Scientist: The target is a rhodanese domain-containing protein from Hyphomonadaceae, possibly just one domain of it, and the binder is a nanobody.

Target: MGLFDKLFGGSSRPAIPQIDPADANDRVRKKQLILVDVRTESEWESGIPKGAHTVTLGDPRMVDTIYGFMKEDASAPVAVICRSGMRSGRAAKLLAGAGFTDVSNVRGGMMAWTAANLPVKQYRK

Starting nanobody: QVQLVESGGALVQPGGSLRLSCAASGFTLSQYLTRWYRQAPGKEREWVAGMFAVEGRTSYEDSVKGRFTISRDDARNTVYLQMNSLKPEDTAVYYCNVAALEDYWGQGTQVTVSS

Co-folded model of the target and the binder:
């Protein structure tokens, strides 16, 4: 079995770490984490996490777009958020498979973000 | 619809070279982990080579390292496997794979290395 069999050939991909919304917000505010909202544009119109970038799960350029947010450093910490955590869990697995080495999923998504009264901002197209 | 089509498989003498192609349609290949697998008669499919979407990092199964090179042409939405110094044990059907939300597979292309 060759190198990276867990990443390249196997079904046993590493589990994606979960990060609590408050921790994610603190690290974003301190510029220690890139946060990406992978919901739809219509969902962004109701607000996105303060400091977050946006790109929809399934955008044909999603990986390149996120790579750009990270200033072309695949080792930089990045977290993804959706409404409940399910879509962003899938996005995180795609990013890990694409070669990003420090990917987290925001636990409970925007539902948990807003329940914790964390800051949101207006989405600007 | 998503489709992967391999081509370039042929009969070749030991020591020869071939380049396999895998053309993708229905999605942007450069966004995903791409891999080559092969399956010899009576054996399990085995991983051969892979390329990450970001930073172009590649990895190879030990028996092909130094002989095979995976590459990608984003303008043509195509991934390649350059196979040099071919040996009889490289005889197999070669499959292209894309690891998106689901794994996508091509139908395979036959490589036969024989005198």
């Amino acid at each position: 079995m060759g190198l990276f069999d867990k990443l390249f050939g196997g079904s046993s991909r590493p589990a994606i770490p979960q990060i609590d919304p408050a921790d994610a917000n603190d690290r974003v505010r301190k510029k220690q984490l890139i946060l990406v909202d992978v919901r739809t544009e219509s969902e962004w119109e109701s607000g996105i996490p303060k400091g977050a970038h946006t790109v929809t799960l399934g955008d044909p350029r999603m990986v390149d777009t996120i790579y750009g947010f990270m200033k072309e450093d695949a080792s930089a910490p990045v977290a993804v958020i959706c409404r409940s955590g399910m879509r962003s869990g899938r996005a995180a697995k795609l990013l890990a498979g694409a070669g990003f080495t420090d990917v987290s999923n925001v636990r409970g998504g925007m539902m948990a973000w807003t329940a914790a009264n964390l800051p949101v901002k207006q989405y600007r197209k | 619809q998503v489709q992967l089509v391999e081509s370039g498989g042929a009969l070749v003498q030991p020591g020869g070279s071939l380049r396999l192609s895998c053309a993708a349609s229905g999605f942007t290949l450069s966004q995903y982990l791409t891999r080559w697998y092969r399956q010899a008669p009576g054996k399990e499919r085995e991983w051969v080579a892979g390329m990450f979407a970001v930073e172009g990092r590649t990895s190879y199964e030990d028996s092909v390292k130094g002989r095979f090179t995976i590459s990608r042409d984003d303008a043509r939405n195509t991934v390649y496997l350059q196979m040099n110094s071919l040996k009889p044990e490289d005889t197999a059907v070669y499959y292209c794979n894309v690891a998106a939300l689901e794994d996508y597979w091509g139908q395979g292309t036959q490589v036969t290395v024989s005198s």

Where is the site?

Colleague: It spans the target's N-terminal stretch around Phe8, helices bearing Tyr67 and Leu94, and nearby loops. Numbering is sequential along each chain, not an antibody scheme. Every structure and binding verdict here comes from computation rather than experiment.

Scientist: Is binding lost with the binder swap alanine 99 to phenylalanine, in CDR3?

Colleague: No, the prediction is a gain. Alanine only grazes the target's Arg13 and Leu94, whereas phenylalanine rests against Leu7, Arg13 and Gly97, probably filling spare room. This becomes the running best.

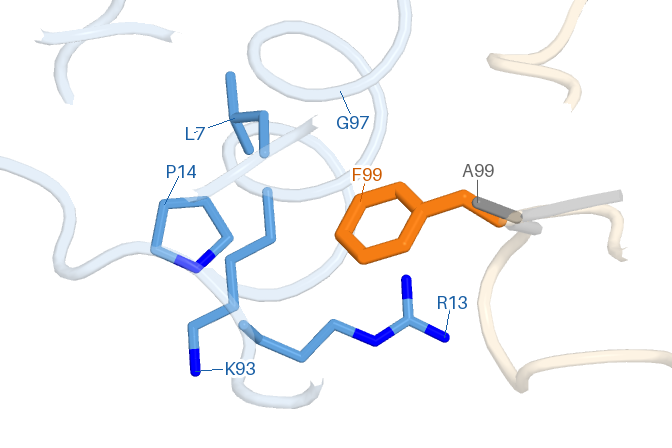
Alanine 99 to phenylalanine near target Leu7, Arg13 and Gly97, with the old side chain gray, the new orange and target residues blue. In every panel, a dashed line is a polar contact in that particular model; a bond that most other predictions lack is treated as absent in the text.

Scientist: Can I order aspartate 103 to arginine, also in CDR3, without worrying about losing binding?

Colleague: No, predicted binding drops sharply. Aspartate forms a salt bridge with the target's Arg13, and the variant has no reliable placement. Reversing the charge presumably turns attraction into repulsion.

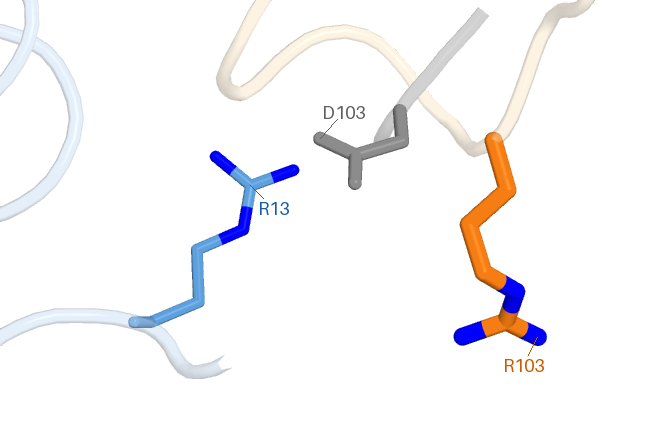
Aspartate 103 to arginine, overlaid on the earlier pose beside target Arg13.

Scientist: How does threonine 58 to leucine, in CDR2, alter recognition?

Colleague: Predicted recognition is essentially unchanged. Either residue only brushes the target's Phe8, so the extra hydrophobic surface seems to go unused. Threonine stays.

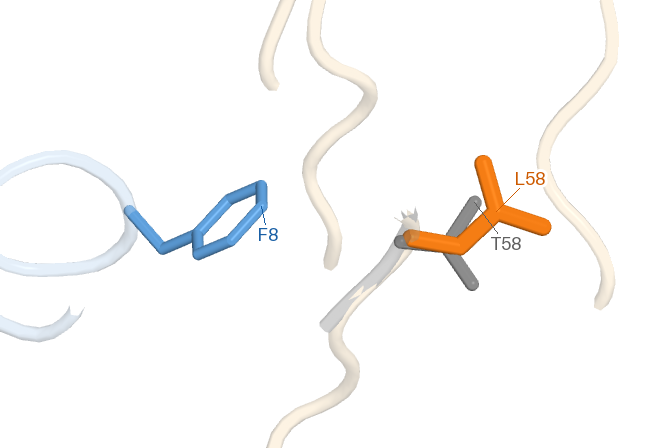
Threonine 58 to leucine near target Phe8.

Scientist: Is the aspartate 103 to histidine version a better binder than the running best?

Colleague: No, it's predicted to be far poorer, with no dependable pose. Histidine is mostly neutral, so losing the salt bridge to target Arg13 may be damaging even without repulsion.

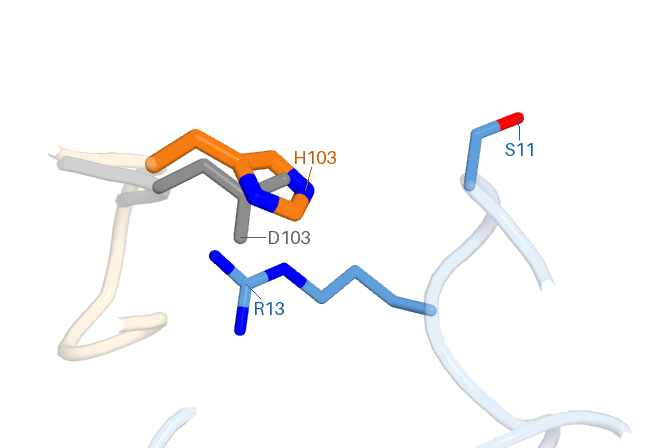
Aspartate 103 to histidine, overlaid on the earlier pose near target Ser11 and Arg13.

Scientist: Does binding get worse or better with glutamate 55 to phenylalanine, in CDR2?

Colleague: Much worse, the prediction says. Glutamate lies against the target's Tyr67 and Ala74, hydrogen bonding to the tyrosine and the alanine's backbone, despite like-charged Asp73 nearby. Phenylalanine's ring cannot make those bonds, which may be why the design finds no convincing pose.

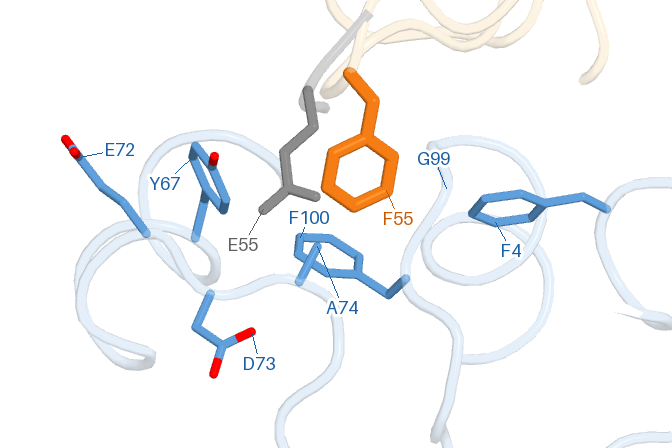
Glutamate 55 to phenylalanine near target Tyr67, Asp73 and Ala74.

Scientist: Is binding lost with leucine 33 to glutamate, in CDR1?

Colleague: Yes, modelled binding declines steeply. Leucine nestles against the target's Leu7 and Phe8. Glutamate instead pairs with Arg13 and touches Gly97, while the pose shifts and the binder's Phe52 loses target Phe4 and Leu7. A new salt bridge apparently cannot repay the lost hydrophobic packing.

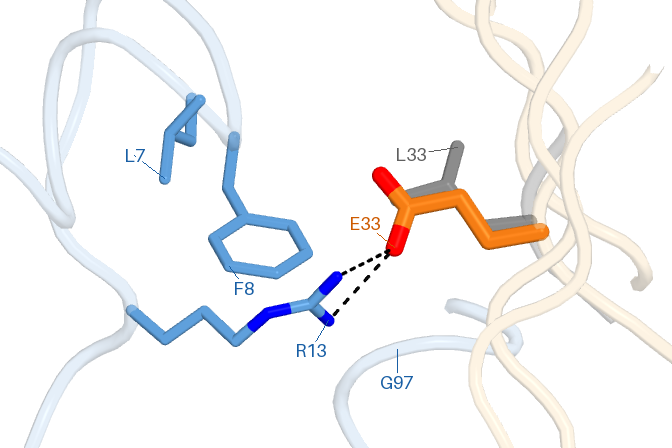
Leucine 33 to glutamate among target Leu7, Phe8, Arg13 and Gly97.

Scientist: Can I safely order valine 54 to tryptophan, in CDR2?

Colleague: No, expect a large drop. Valine fits against the target's Tyr67, Gly99 and Phe100, with a backbone-to-backbone hydrogen bond to Ala98. Tryptophan gives no trustworthy pose, and is probably too big for that niche.

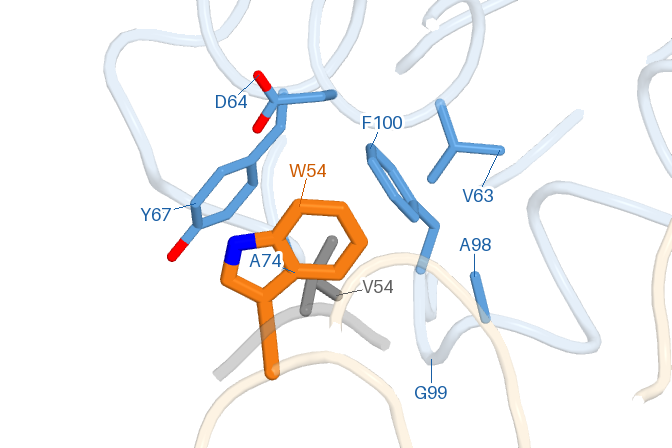
Valine 54 to tryptophan near target Tyr67, Ala98, Gly99 and Phe100.

Scientist: What does leucine 101 to tyrosine, in CDR3, do to recognition?

Colleague: It worsens greatly in the prediction. Leucine leans on the target's Arg90 and Leu94, and with tyrosine the placement becomes uncertain. The longer, flatter side chain may suit that surface less well.

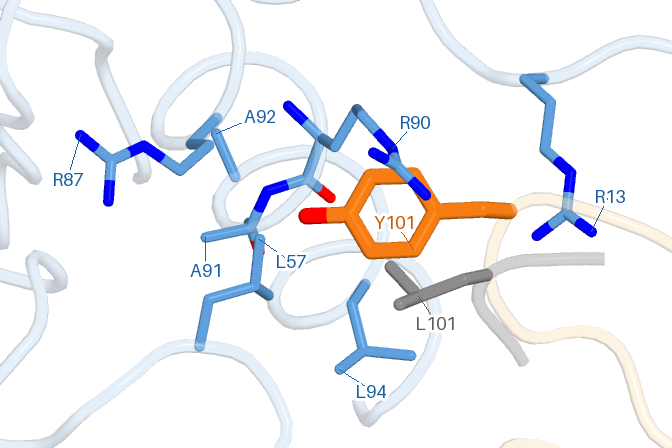
Leucine 101 to tyrosine, overlaid on the earlier pose near target Arg90 and Leu94.

Scientist: Does alanine 100 to tyrosine, next door, beat the running best?

Colleague: No, it's computed to be much poorer, without a settled pose. Alanine's backbone hydrogen bonds to the target's Arg13, and a large ring may keep the loop from approaching closely enough.

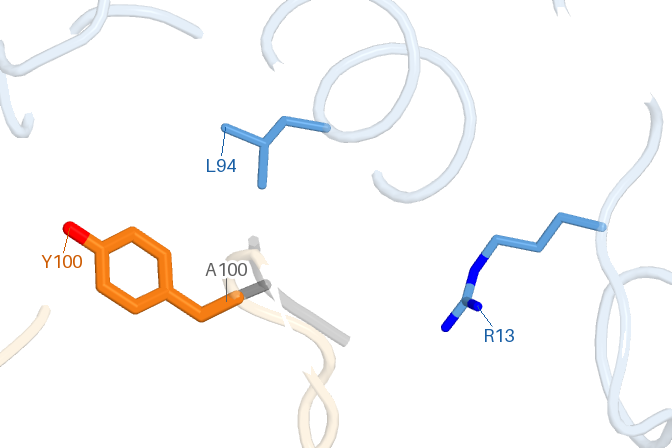
Alanine 100 to tyrosine near target Arg13 and Leu94.

Scientist: Is binding worse or better with serine 59 to tyrosine, in CDR2?

Colleague: Worse, by the prediction. Serine sits against the target's Phe8, but tyrosine keeps no consistent contact. The binder's Arg35 also stops packing against Phe8, and its Trp47 loses target Gly9, suggesting the ring disturbs its neighbours.

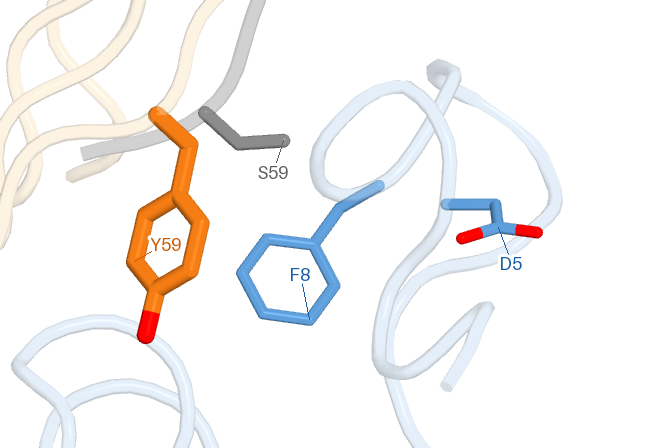
Serine 59 to tyrosine near target Asp5 and Phe8.

Scientist: Do we lose binding with leucine 33 to tryptophan?

Colleague: Yes, predicted binding falls heavily, and no clear pose emerges. Tryptophan is hydrophobic too, so leucine's fit against target Leu7 and Phe8 seems to depend on size and shape as well.

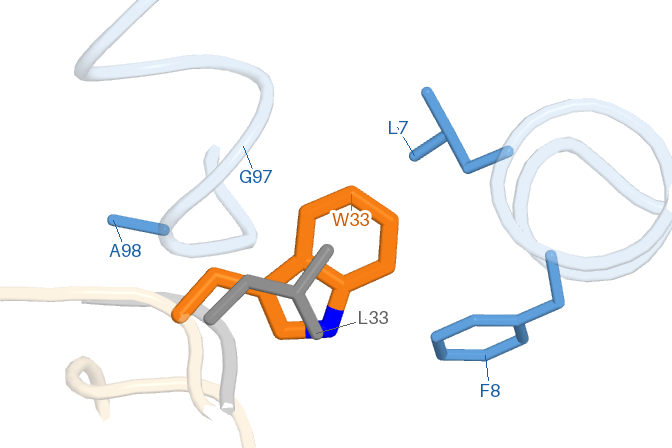
Leucine 33 to tryptophan near target Leu7, Phe8, Gly97 and Ala98.

Scientist: Could I order glutamine 31 to tyrosine, in CDR1, and keep binding?

Colleague: No, binding is expected to drop a long way. Glutamine hydrogen bonds to the target's Asp64 and to the backbone at Val63 and Asp64. Tyrosine touches Pro60, Arg61 and Asp64 but makes none of those bonds, and the binder's Glu55 loses target Ala74. The amide looks like an anchor.

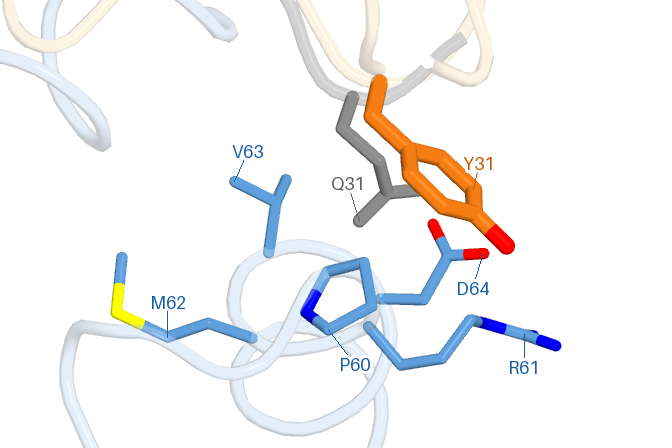
Glutamine 31 to tyrosine beside target Pro60, Arg61, Val63 and Asp64.

Scientist: How does tyrosine 32 to glutamine, in the same loop, change recognition?

Colleague: Modelled recognition becomes far worse. Tyrosine covers the target's Leu94, which glutamine hardly reaches. That hydrophobic side chain probably favors a broad ring over a flexible polar partner.

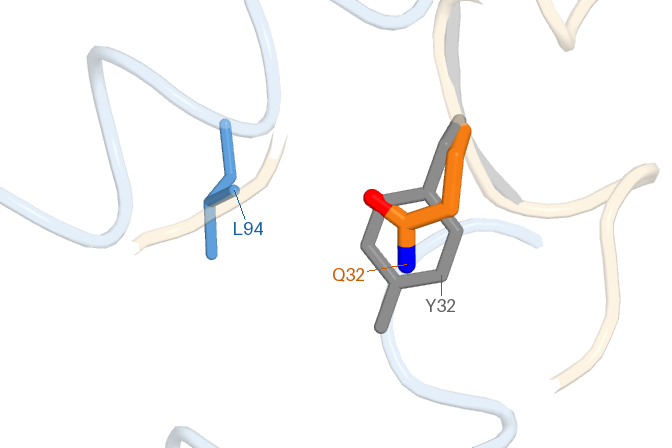
Tyrosine 32 to glutamine beside target Leu94.

Scientist: Is glutamate 55 to tyrosine an improvement on the running best?

Colleague: No, it's a far poorer binder in the prediction, with no credible pose. Like phenylalanine, tyrosine apparently cannot reproduce glutamate's bonds to target Tyr67 and Ala74, even with its hydroxyl.

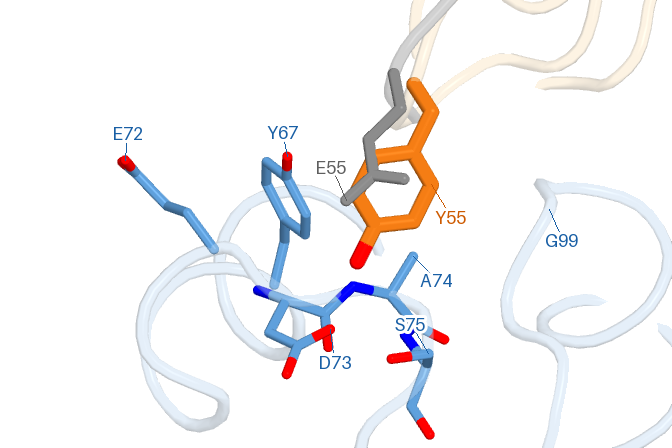
Glutamate 55 to tyrosine, overlaid on the earlier pose near target Tyr67, Asp73 and Ala74.

Scientist: Which way does binding go with alanine 100 to tryptophan?

Colleague: Sharply down, as computed. As with tyrosine, the pose is unresolved, consistent with bulk crowding the backbone's approach to target Arg13.

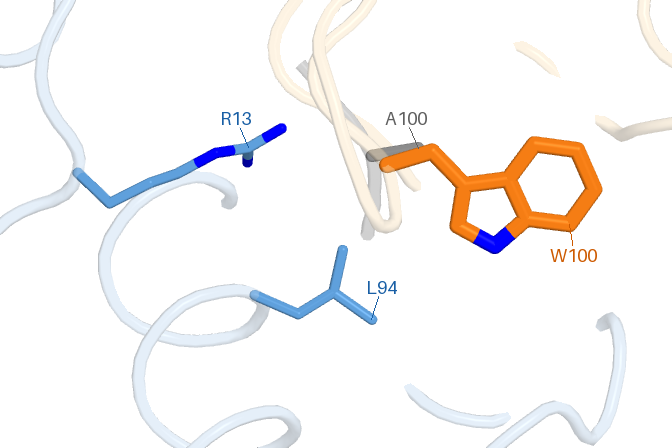
Alanine 100 to tryptophan, overlaid on the earlier pose near target Arg13 and Leu94.

Scientist: Is binding lost with threonine 28 to leucine, in CDR1?

Colleague: No, it's predicted to improve. Threonine merely skims the target's Pro60 and Arg61, while leucine settles against Arg61, plausibly along the arginine's hydrocarbon stem. It joins Phe99 in the running best.

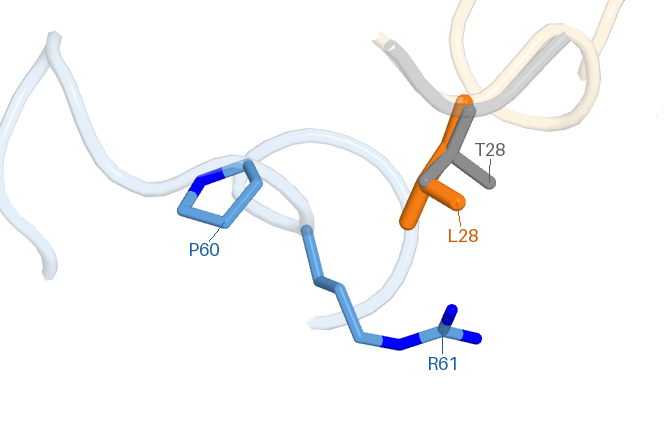
Threonine 28 to leucine beside target Pro60 and Arg61.

Scientist: With Leu28 in place, can I order leucine 101 to tyrosine without losing binding?

Colleague: No, predicted binding still drops, though less severely. This time there is a pose: tyrosine keeps target Leu94, gives up Arg90, and touches Leu57, hydrogen bonding to its backbone. The binder's Arg57 also gains target Phe4. The contacts don't fully explain the decline, but leucine stays.

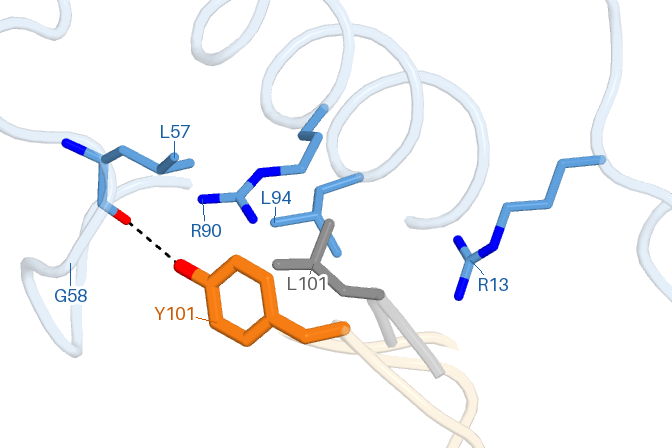
Leucine 101 to tyrosine near target Leu57, Arg90 and Leu94.

Scientist: How does valine 54 to aspartate affect recognition?

Colleague: It's predicted to worsen drastically, leaving no reliable pose. Aspartate is close to valine in size, so the likely trouble is putting a charge against the target's Tyr67 and Phe100.

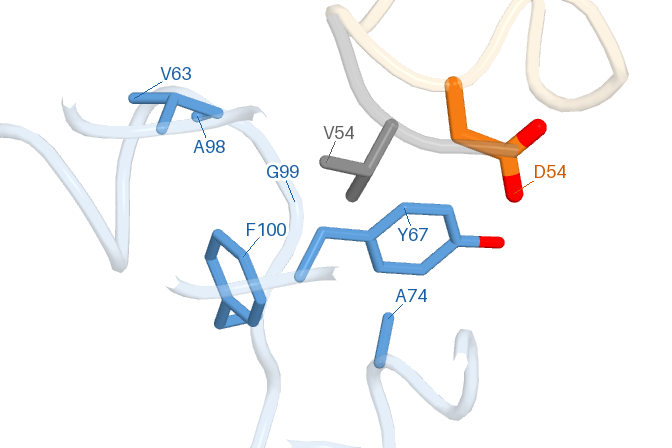
Valine 54 to aspartate, overlaid on the earlier pose near target Tyr67, Ala98 and Phe100.

Scientist: Is the serine 59 to asparagine version better than the running best?

Colleague: Yes, it's the better binder in the prediction, and the swap is kept. Asparagine retains serine's contact with target Phe8. Elsewhere, the binder's Glu102 gains a backbone hydrogen bond to target Arg13, though the binder's Arg35 now sits near that like charge. A subtle resettling may help, but the local contacts don't explain the gain.

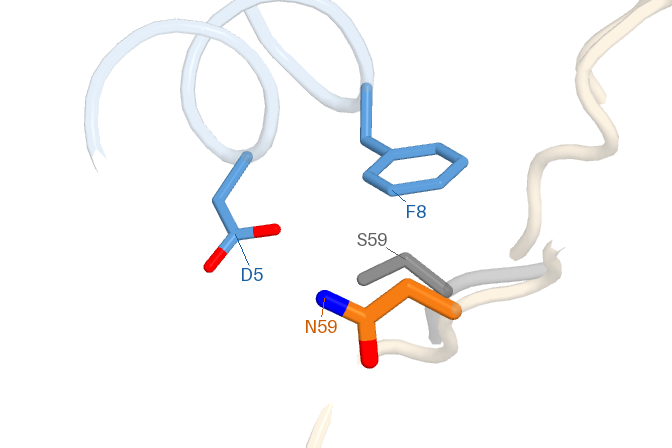
Serine 59 to asparagine near target Asp5 and Phe8.

Scientist: Which design is best overall?

Colleague: The one combining alanine 99 to phenylalanine, threonine 28 to leucine and serine 59 to asparagine. It's predicted to bind far better than the start, with a confidently modelled interface.

Final nanobody: QVQLVESGGALVQPGGSLRLSCAASGFLLSQYLTRWYRQAPGKEREWVAGMFAVEGRTNYEDSVKGRFTISRDDARNTVYLQMNSLKPEDTAVYYCNVFALEDYWGQGTQVTVSS

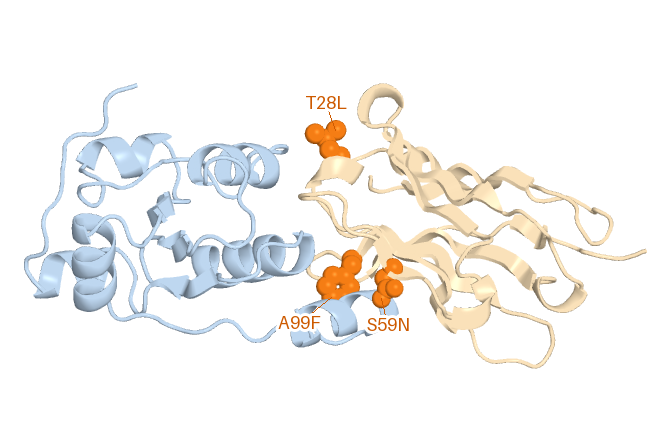
The final complex, with the target pale blue, the binder pale orange and side chains that differ from the start as orange spheres.

Scientist: So what does this target want from a binder?

Colleague: The predictions favor hydrophobic cover for the target's Leu7 and Phe8, supplied by the binder's Leu33, Phe52 and Phe99, with Arg35 and Trp47 bonding to the target backbone there. Binder position 59 does best with a compact polar residue. Target Arg13 favors the acidic Asp103 and backbone bonds from CDR3, with a small residue at binder position 100.

They also favor the binder's compact, nonpolar Val54 against target Tyr67 and Phe100, and the hydrogen bonding of its Gln31 and Glu55. The binder's Tyr32 and Leu101 suit target Leu94, and its Leu28 suits target Arg61.

Avoid large rings at binder positions 31, 33, 54, 55, 59, 100 and 101, acids at 33 and 54, and losing the ring at 32 or the acid at 103. Added hydrophobic bulk is favored where a small side chain only grazes the target, as at 28 and 99, although 58 shows that it doesn't always help.